The starting design is an antibody Fv modelled against a transcriptional regulator of the ArsR family.

Target sequence: MTVIPALTPDQLSLLADAFRLLGDPTRLRIVMHCMDGPRSVGAIACELGLSQPLVSHHLRLLRTARLLRAVRQARHVFYTVSDHHISHMIADLAAHMAEKTTDQDAAQHP

Starting design: VH: QVQLVQSGAEVKKPGASVKVSCKASGYDFEIFYIHWVRQAPGQGLEWMGYIRPRNGTTKYNEKFKGKATMTSDTSASTAYMELSSLRSDDTAVYYCARDLLVDNPFRYWGQGTTVTVSS VL: DIVMTQSPSTLSASVGDRVTITCKASQSIDNRLAWYQQKPGKAPKLLISDASILLSGVPSRFSGSGSGTEFTLTISSLQPDDFATYFCQQYRYLPLTFGQGTKLEIK

Predicted structure:
């Protein structure tokens, strides 16, 4: 027996907010960097060329929306994607965009 | 903790086949590309190709087409590379490495698998 | 295929020295260049991406520069732990290609 999932109005609003947050290129870069592996604020800032206050601001938004979660390890905080549904969606869309580029010219991008 | 653990060393005779495994842990295996890179004794690194486990997409370096076959088993979180019709010049250390999109360098590597082809 | 040519092939230096390793690409690869360190029996370790971005946890004495076809890796003050072979790698075009390596020997 398969129960058809139904979103409440509140759940639909939360889903829409998640897409709005992912629609920002800087937040998307941060999320994808955290998909690659757990990352501290300092690592994200350094490796993406962003200021730490800006990264902290985006991480706060992403954590509140439950797109990322914080994991404490010793005296450091690391950020990772909350679940596989989010990472699969983003990865599939990214791979799709890379395929469209490959289909149109000789440049090879994933 | 992201880890790639490869199968142990193999000694094979010319003409045989070998299948090297790369077992992943600590991350969502199916959405990351697994690349294979070889290093002959005392030599540099050669990229052999990649597989994306989620949809089975492969890309081979032309040099290794027909020699290497890359597969994966998502339920086991494991990528495989099979080398066929082994020759002595296939003797090398074979590494797996992963990335999220092919346009990034390799941050995470397996420990390498030594394949020795000799009579 | 993009040919990556490193120089020198072997470099001998003393602890505390400033050393520079050069990598040349046969055509422009923009900034899509990485540097790796490899010690005997170990997998390569990524040090620098996008020609100049130092990965978190890599000592600040390592730096990279360049774009287009010429790139350098610099170690500002050589330490005993830096004895290794260094490789550049381009990731602008498939197939991905590596330099031949530079063996850094500490006197």
């Amino acid at each position: 027996m398969t129960v058809i999932p139904a979103l409440t109005p509140d759940q639909l609003s939360l889903l829409a907010d998640a897409f709005r947050l992912l629609g920002d290129p800087t937040r998307l870069r941060i999320v994808m960097h955290c998909m690659d592996g757990p990352r501290s604020v300092g690592a994200i800032a350094c490796e993406l060329g962003l200021s730490q206050p800006l990264v902290s601001h985006h991480l706060r938004l992403l954590r509140t929306a439950r797109l990322l979660r914080a994991v404490r390890q010793a005296r450091h905080v690391f950020y990772t994607v909350s679940d596989h549904h989010i990472s699969h969606m983003i990865a599939d869309l990214a791979a799709h965009m890379a395929e469209k580029t490959t289909d149109q010219d000789a440049a090879q991008h994933p | 903790q992201v880890q790639l653990v490869q199968s142990g060393a193999e000694v094979k005779k010319p003409g045989a086949s070998v299948k090297v495994s790369c077992k992943a842990s600590g991350y969502d295996f199916e959405i990351f590309y697994i690349h294979w890179v070889r290093q002959a004794p005392g030599q540099g690194l050669e990229w052999m190709g990649y597989i994306r486990p989620r949809n089975g997409t492969t890309k081979y370096n032309e040099k290794f087409k027909g020699k290497a076959t890359m597969t994966s088993d998502t339920s086991a979180s494991t990528a495989y590379m099979e080398l066929s019709s082994l020759r002595s010049d296939d003797t090398a250390v074979y590494y797996c490495a992963r990335d999220l999109l092919v346009d990034n360098p390799f941050r995470y590597w397996g420990q390498g698998t030594t394949v020795t082809v000799s009579s | 295929d993009i040919v990556m040519t490193q120089s020198p092939s072997t470099l001998s230096a003393s602890v505390g020295d400033r050393v520079t390793i050069t990598c040349k690409a046969s055509q422009s690869i923009d900034n899509r260049l990485a540097w790796y360190q490899q010690k005997p029996g170990k997998a390569p370790k990524l040090l620098i991406s996008d020609a100049s971005i130092l990965l978190s946890g890599v000592p600040s004495r390592f730096s990279g520069s360049g774009s287009g076809t010429e790139f350098t890796l610099t170690i500002s003050s050589l330490q005993p732990d830096d004895f290794a072979t260094y490789f550049c790698q381009q990731y602008r075009y498939l197939p991905l290609t590596f330099g031949q390596g530079t063996k850094l020997e500490i006197k």

All structures and binding outcomes here are computed predictions, not measurements. Numbering runs sequentially along each chain. Antibody residues are marked HC (heavy chain) or LC (light chain), and unmarked residues are the target's.

HC Asp28, HC Ile31 and HC Arg54 sit along the helix bearing His84, His88 and Asp92. HC Phe32 and HC Leu100 cover Met35, while HC Arg98 pairs with Asp36. The light chain's CDR-L2 loop rests against Ala43 and Glu47.

## Design 1: HC R54S, L100K, R107N

Together, HC R54S, L100K and R107N are predicted to be severely damaging relative to the start. No reliable pose emerges. The original arginines form salt bridges with Asp92 and Glu47, and the leucine lies against Met32 and Met35. Removing both bridges while putting a charge beside the methionines is a plausible cause.

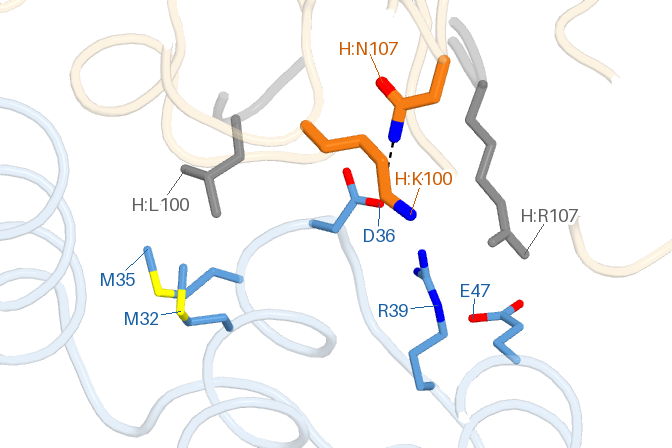
HC R107N and L100K near Met32, Met35 and Glu47, with old side chains gray, new ones orange and target residues blue. Throughout, dashed lines are the polar contacts of just the one model drawn; the description keeps to bonds found in a majority of the models.

## Design 2: HC E30D, D103N; LC S56F

Combining HC E30D and D103N with LC S56F is predicted to be advantageous, making this the current lead. LC Phe56 keeps serine's backbone hydrogen bond to Glu47 and extends its packing from Ala43 to Gly42, Cys46 and Glu47. Small helix residues probably leave room for a flat ring, though this substitution is not tested alone. The shorter HC Asp30 loses a hydrogen bond to His88, and HC position 103 has no lasting contact either way.

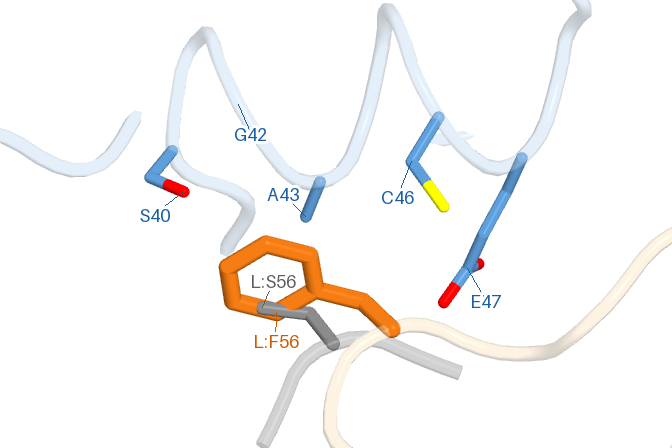
LC S56F beside Gly42, Ala43, Cys46 and Glu47.

## Design 3: HC L100W; LC L55Y, F56K

HC L100W with LC L55Y and F56K is predicted to be very damaging. The tryptophan reaches Met32 and Ala91, but the antibody shifts, losing hydrogen bonds to His88 and the Asp36 backbone. LC Lys56 trades the ring's packing for a Glu47 salt bridge, close to the like-charged Arg39. LC Tyr55 finds no steady partner.

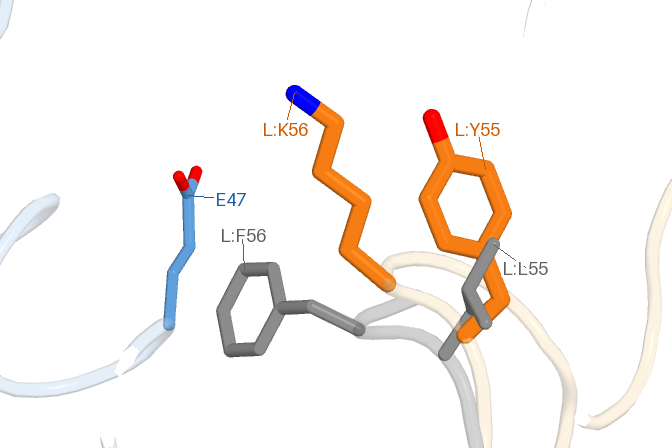
LC F56K and L55Y near Glu47, with the earlier binder overlaid on this design's pose.

## Design 4: HC D30E, R52W; LC L55K

HC D30E and R52W plus LC L55K are predicted to be advantageous, and all three join the current lead. HC position 52, in CDR-H2, exchanges an Asp92 salt bridge for nonpolar contact with Ala95. LC Lys55 forms a salt bridge with Glu47, which leucine only grazed. Either could explain the gain, while HC Glu30 merely brushes His88, as aspartate did.

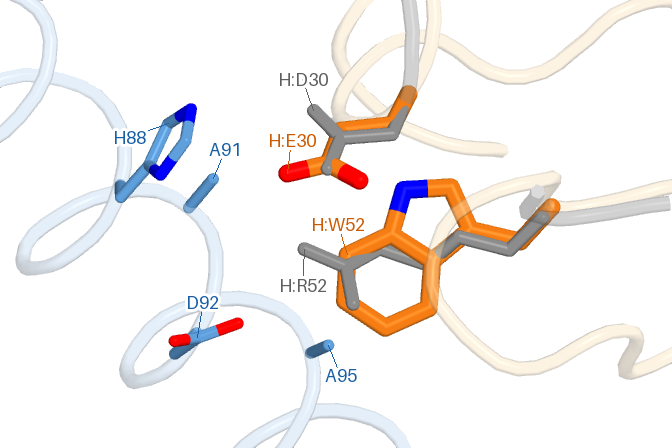
HC R52W and D30E with His88, Asp92 and Ala95.

## Design 5: HC D99T

On its own, HC D99T is predicted to be advantageous and is carried forward. Neither side chain at this CDR-H3 position holds onto the target. However, HC Tyr108 now leans on Asp36 and regains its starting hydrogen bond to Arg39, suggesting an indirect effect on loop shape.

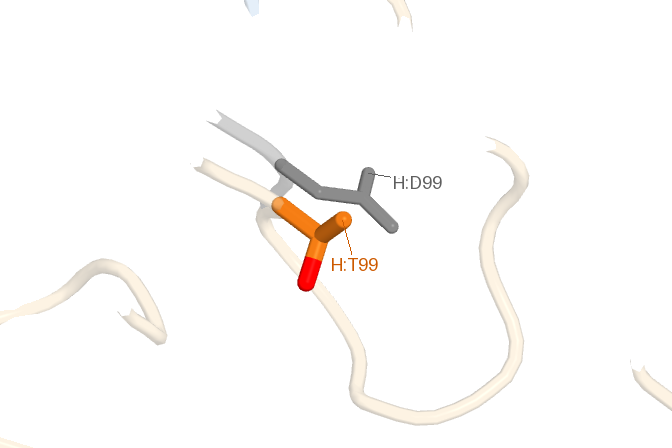
HC D99T, with no target residue near enough to draw.

## Design 6: HC F32H, T99D, L101V

The prediction for HC F32H, T99D and L101V is damaging. Histidine replaces phenylalanine's packing against Met35 with a hydrogen bond to its backbone, and the shorter valine leaves Met32. HC Tyr108 also slips off Asp36, consistent with undoing the previous substitution.

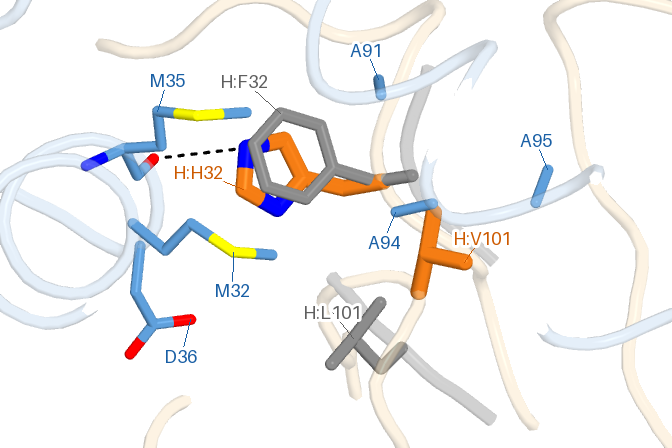
HC F32H and L101V among Met32, Met35, Asp36 and Ala94.

## Design 7: HC Y33V, K59N; LC L94H

Introducing HC Y33V and K59N with LC L94H is predicted to be damaging. Only faint contacts disappear, those of HC Tyr33 with Ala95 and LC Leu94 with Thr102, so the interface offers no clear explanation.

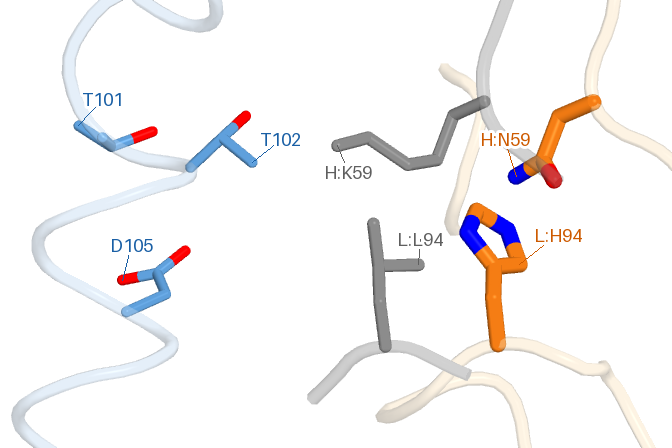
LC L94H and HC K59N with Thr101, Thr102 and Asp105.

## Design 8: HC R54I; LC F56N, L94Y

HC R54I alongside LC F56N and L94Y is predicted to be highly damaging. The antibody cannot be placed with confidence. It lacks both the arginine that holds His88 and Asp92 and the ring that covers Gly42 and Ala43, which probably weakens separate anchors at once.

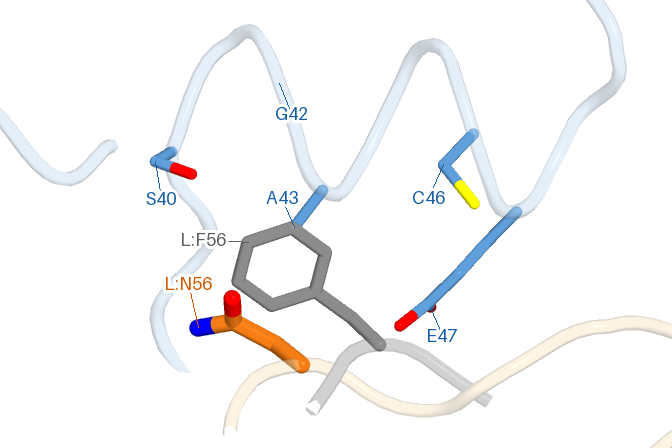
LC F56N beside Gly42, Ala43, Cys46 and Glu47.

## Design 9: HC D28Q, E30S, Y108K

As a set, HC D28Q, E30S and Y108K are predicted to be damaging. Glutamine still meets His84 and His88, but serine hardly reaches His88, and HC Arg54 loses its hydrogen bond there. Lysine keeps neither of tyrosine's contacts with Asp36 and Arg39, perhaps because Arg39 repels it.

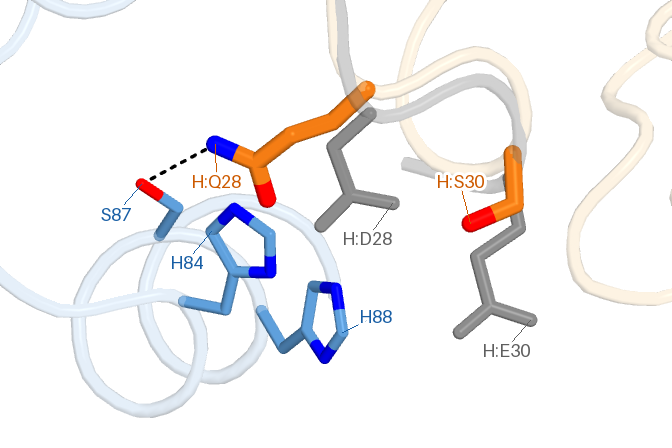
HC D28Q and E30S with His84, Ser87 and His88.

## Design 10: HC L101W, R107K; LC F56S

A strongly damaging effect is predicted for HC L101W and R107K with LC F56S. Tryptophan adds contact with Ala94, but serine gives up the ring's packing. HC Lys107 stays near Arg39 without arginine's salt bridges to Asp36 and Glu47, possibly because its smaller charged group cannot span them. The LC Lys55 bridge and HC Tyr108 contacts vanish too.

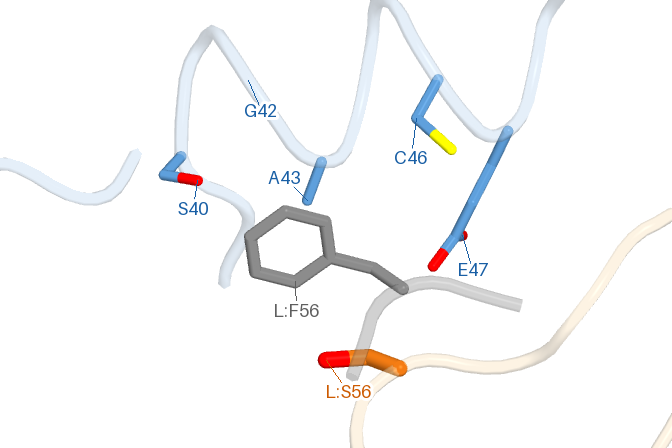
LC F56S beside Gly42, Ala43, Cys46 and Glu47.

## Design 11: HC L100I; LC L54Y, L94A

HC L100I with LC L54Y and L94A is predicted to be tolerated, leaving the current lead in place. Isoleucine, similar to leucine in size and hydrophobicity, covers the same Met32 and Met35. Both light-chain positions are marginal to the interface before and after.

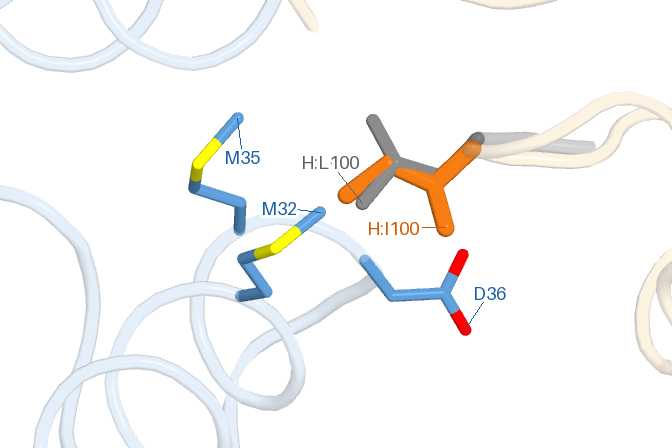
HC L100I with Met32, Met35 and Asp36.

## Design 12: HC I31L, Y33I, L100W

The substitutions HC I31L, Y33I and L100W are predicted to be very damaging. Tryptophan reaches Ile90 as well as the methionines, but the antibody moves. HC Leu31 misses Ala91, HC Phe32 leaves Asp36 and HC Trp52 leaves Ala95. Design 3 also shifts with HC Trp100, suggesting the ring is too bulky here.

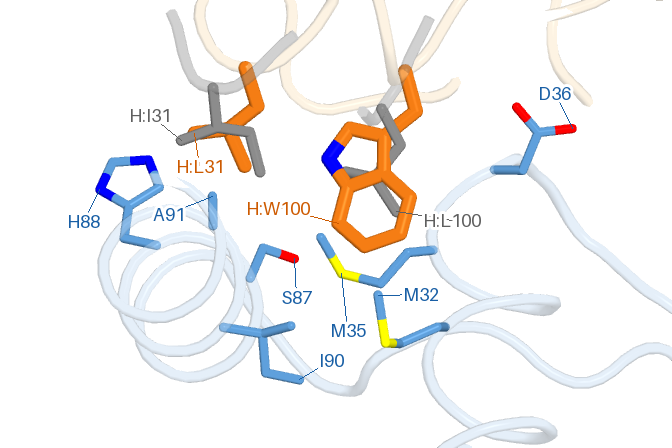
HC L100W and I31L among Met32, Met35, His88, Ile90 and Ala91.

## Design 13: HC R54K

HC R54K alone is predicted to be tolerated, and the current lead stands. Lysine preserves the Asp92 salt bridge and the packing against His88. Arginine's hydrogen bond to His88 goes, as do HC Asp28's contacts with His84, apparently at little cost.

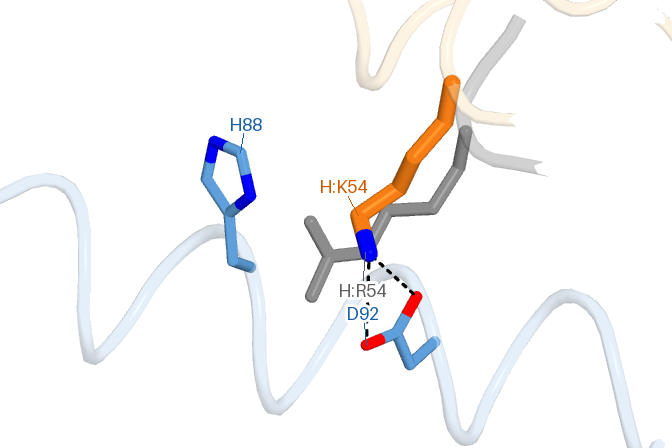
HC R54K with His88 and Asp92.

## Design 14: HC W52Y; LC R32K, I53T

The prediction is neutral for HC W52Y with LC R32K and I53T, and none is kept. The smaller tyrosine only skims Ala91 and Ala95, while threonine rests on Glu47 as isoleucine did. LC position 32 still makes no lasting contact.

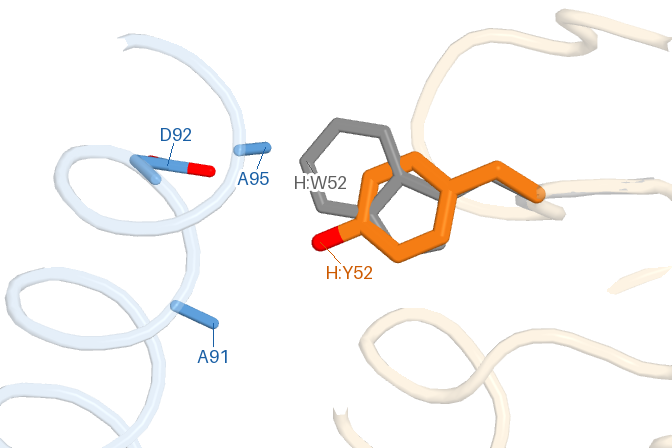
HC W52Y near Ala91, Asp92 and Ala95.

## Design 15: HC R54L

The single substitution HC R54L is predicted to be severely damaging, leaving no trustworthy pose. Leucine can neither pair with Asp92 nor hydrogen-bond to His88. Since lysine is tolerated without that hydrogen bond, positive charge is probably what matters.

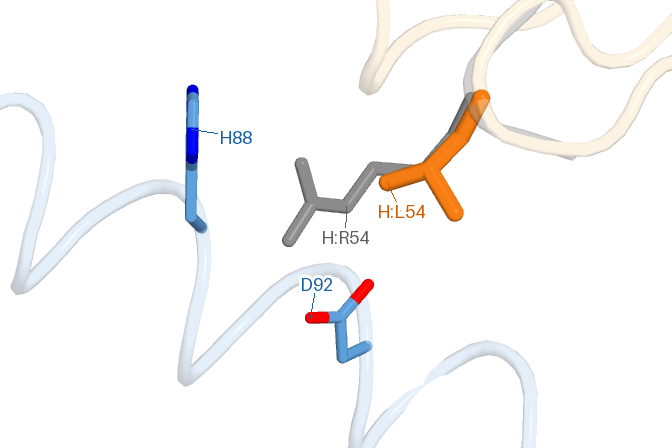
HC R54L near His88 and Asp92, overlaid on the earlier design's pose.

## Design 16: HC F32Y, R54T, R98S

Making HC F32Y, R54T and R98S together is predicted to be highly damaging. Placement is again uncertain, plausibly because the arginines that pair with Asp92 and Asp36 are gone. Any effect of tyrosine near Met35 cannot be separated out.

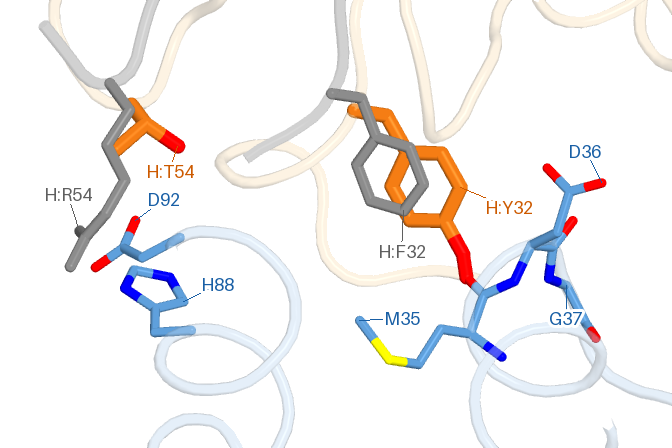
HC F32Y and R54T with Met35, Asp36, His88 and Asp92.

## Design 17: HC W52F, K59N; LC F56D

HC W52F and K59N plus LC F56D are predicted to be damaging. HC Phe52 still meets Ala95, and HC position 59 remains out of steady contact. LC Asp56 retains only the backbone hydrogen bond to Glu47, making lost ring packing a likely cause, though HC Tyr108 also leaves Asp36.

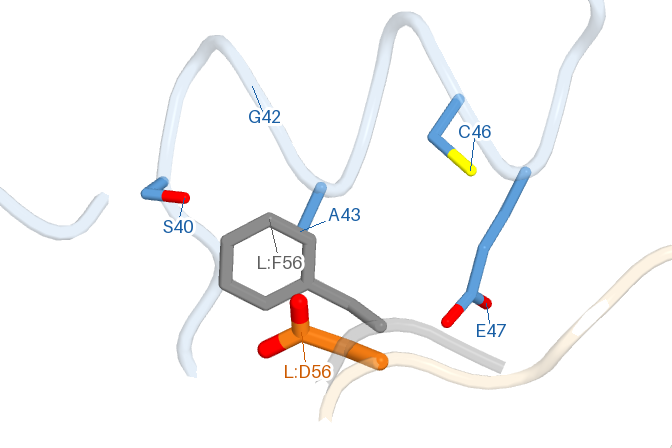
LC F56D beside Gly42, Ala43, Cys46 and Glu47.

## What the predictions favor

Design 5 is the best overall, with predicted binding far better than the start's. It carries HC R52W, D99T and D103N, plus LC L55K and S56F.

Final design: VH: QVQLVQSGAEVKKPGASVKVSCKASGYDFEIFYIHWVRQAPGQGLEWMGYIWPRNGTTKYNEKFKGKATMTSDTSASTAYMELSSLRSDDTAVYYCARTLLVNNPFRYWGQGTTVTVSS VL: DIVMTQSPSTLSASVGDRVTITCKASQSIDNRLAWYQQKPGKAPKLLISDASILKFGVPSRFSGSGSGTEFTLTISSLQPDDFATYFCQQYRYLPLTFGQGTKLEIK

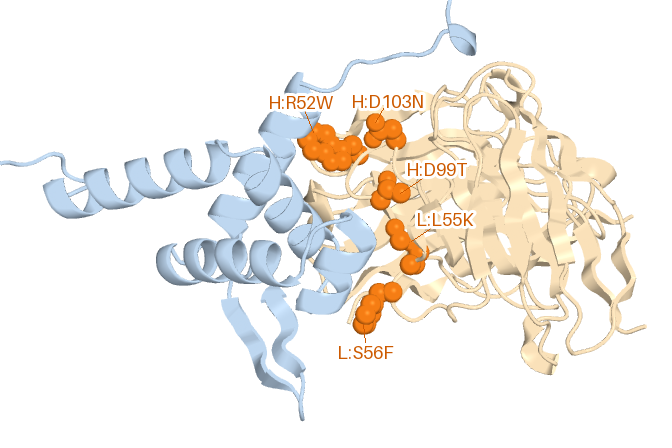
The final complex, with the target pale blue, the binder pale orange and side chains that differ from the start as orange spheres.

The predictions favor positive charges facing the target's acids. The clearest case is arginine or lysine at HC 54, opposite Asp92. Combined substitutions also support HC Arg98, HC Arg107 and LC Lys55 around Asp36 and Glu47.

They also favor well-fitted nonpolar side chains, though this evidence comes from grouped changes: LC Phe56 over Gly42 and Ala43, leucine or isoleucine at HC 100 against the methionines, HC Phe32 on Met35 and an aromatic ring at HC 52 near Ala95. Threonine is preferred to aspartate at HC 99, perhaps because it helps seat HC Tyr108.

The changes to avoid, on these predictions, are an uncharged residue at HC 54, tryptophan at HC 100 and a polar or charged replacement for LC Phe56.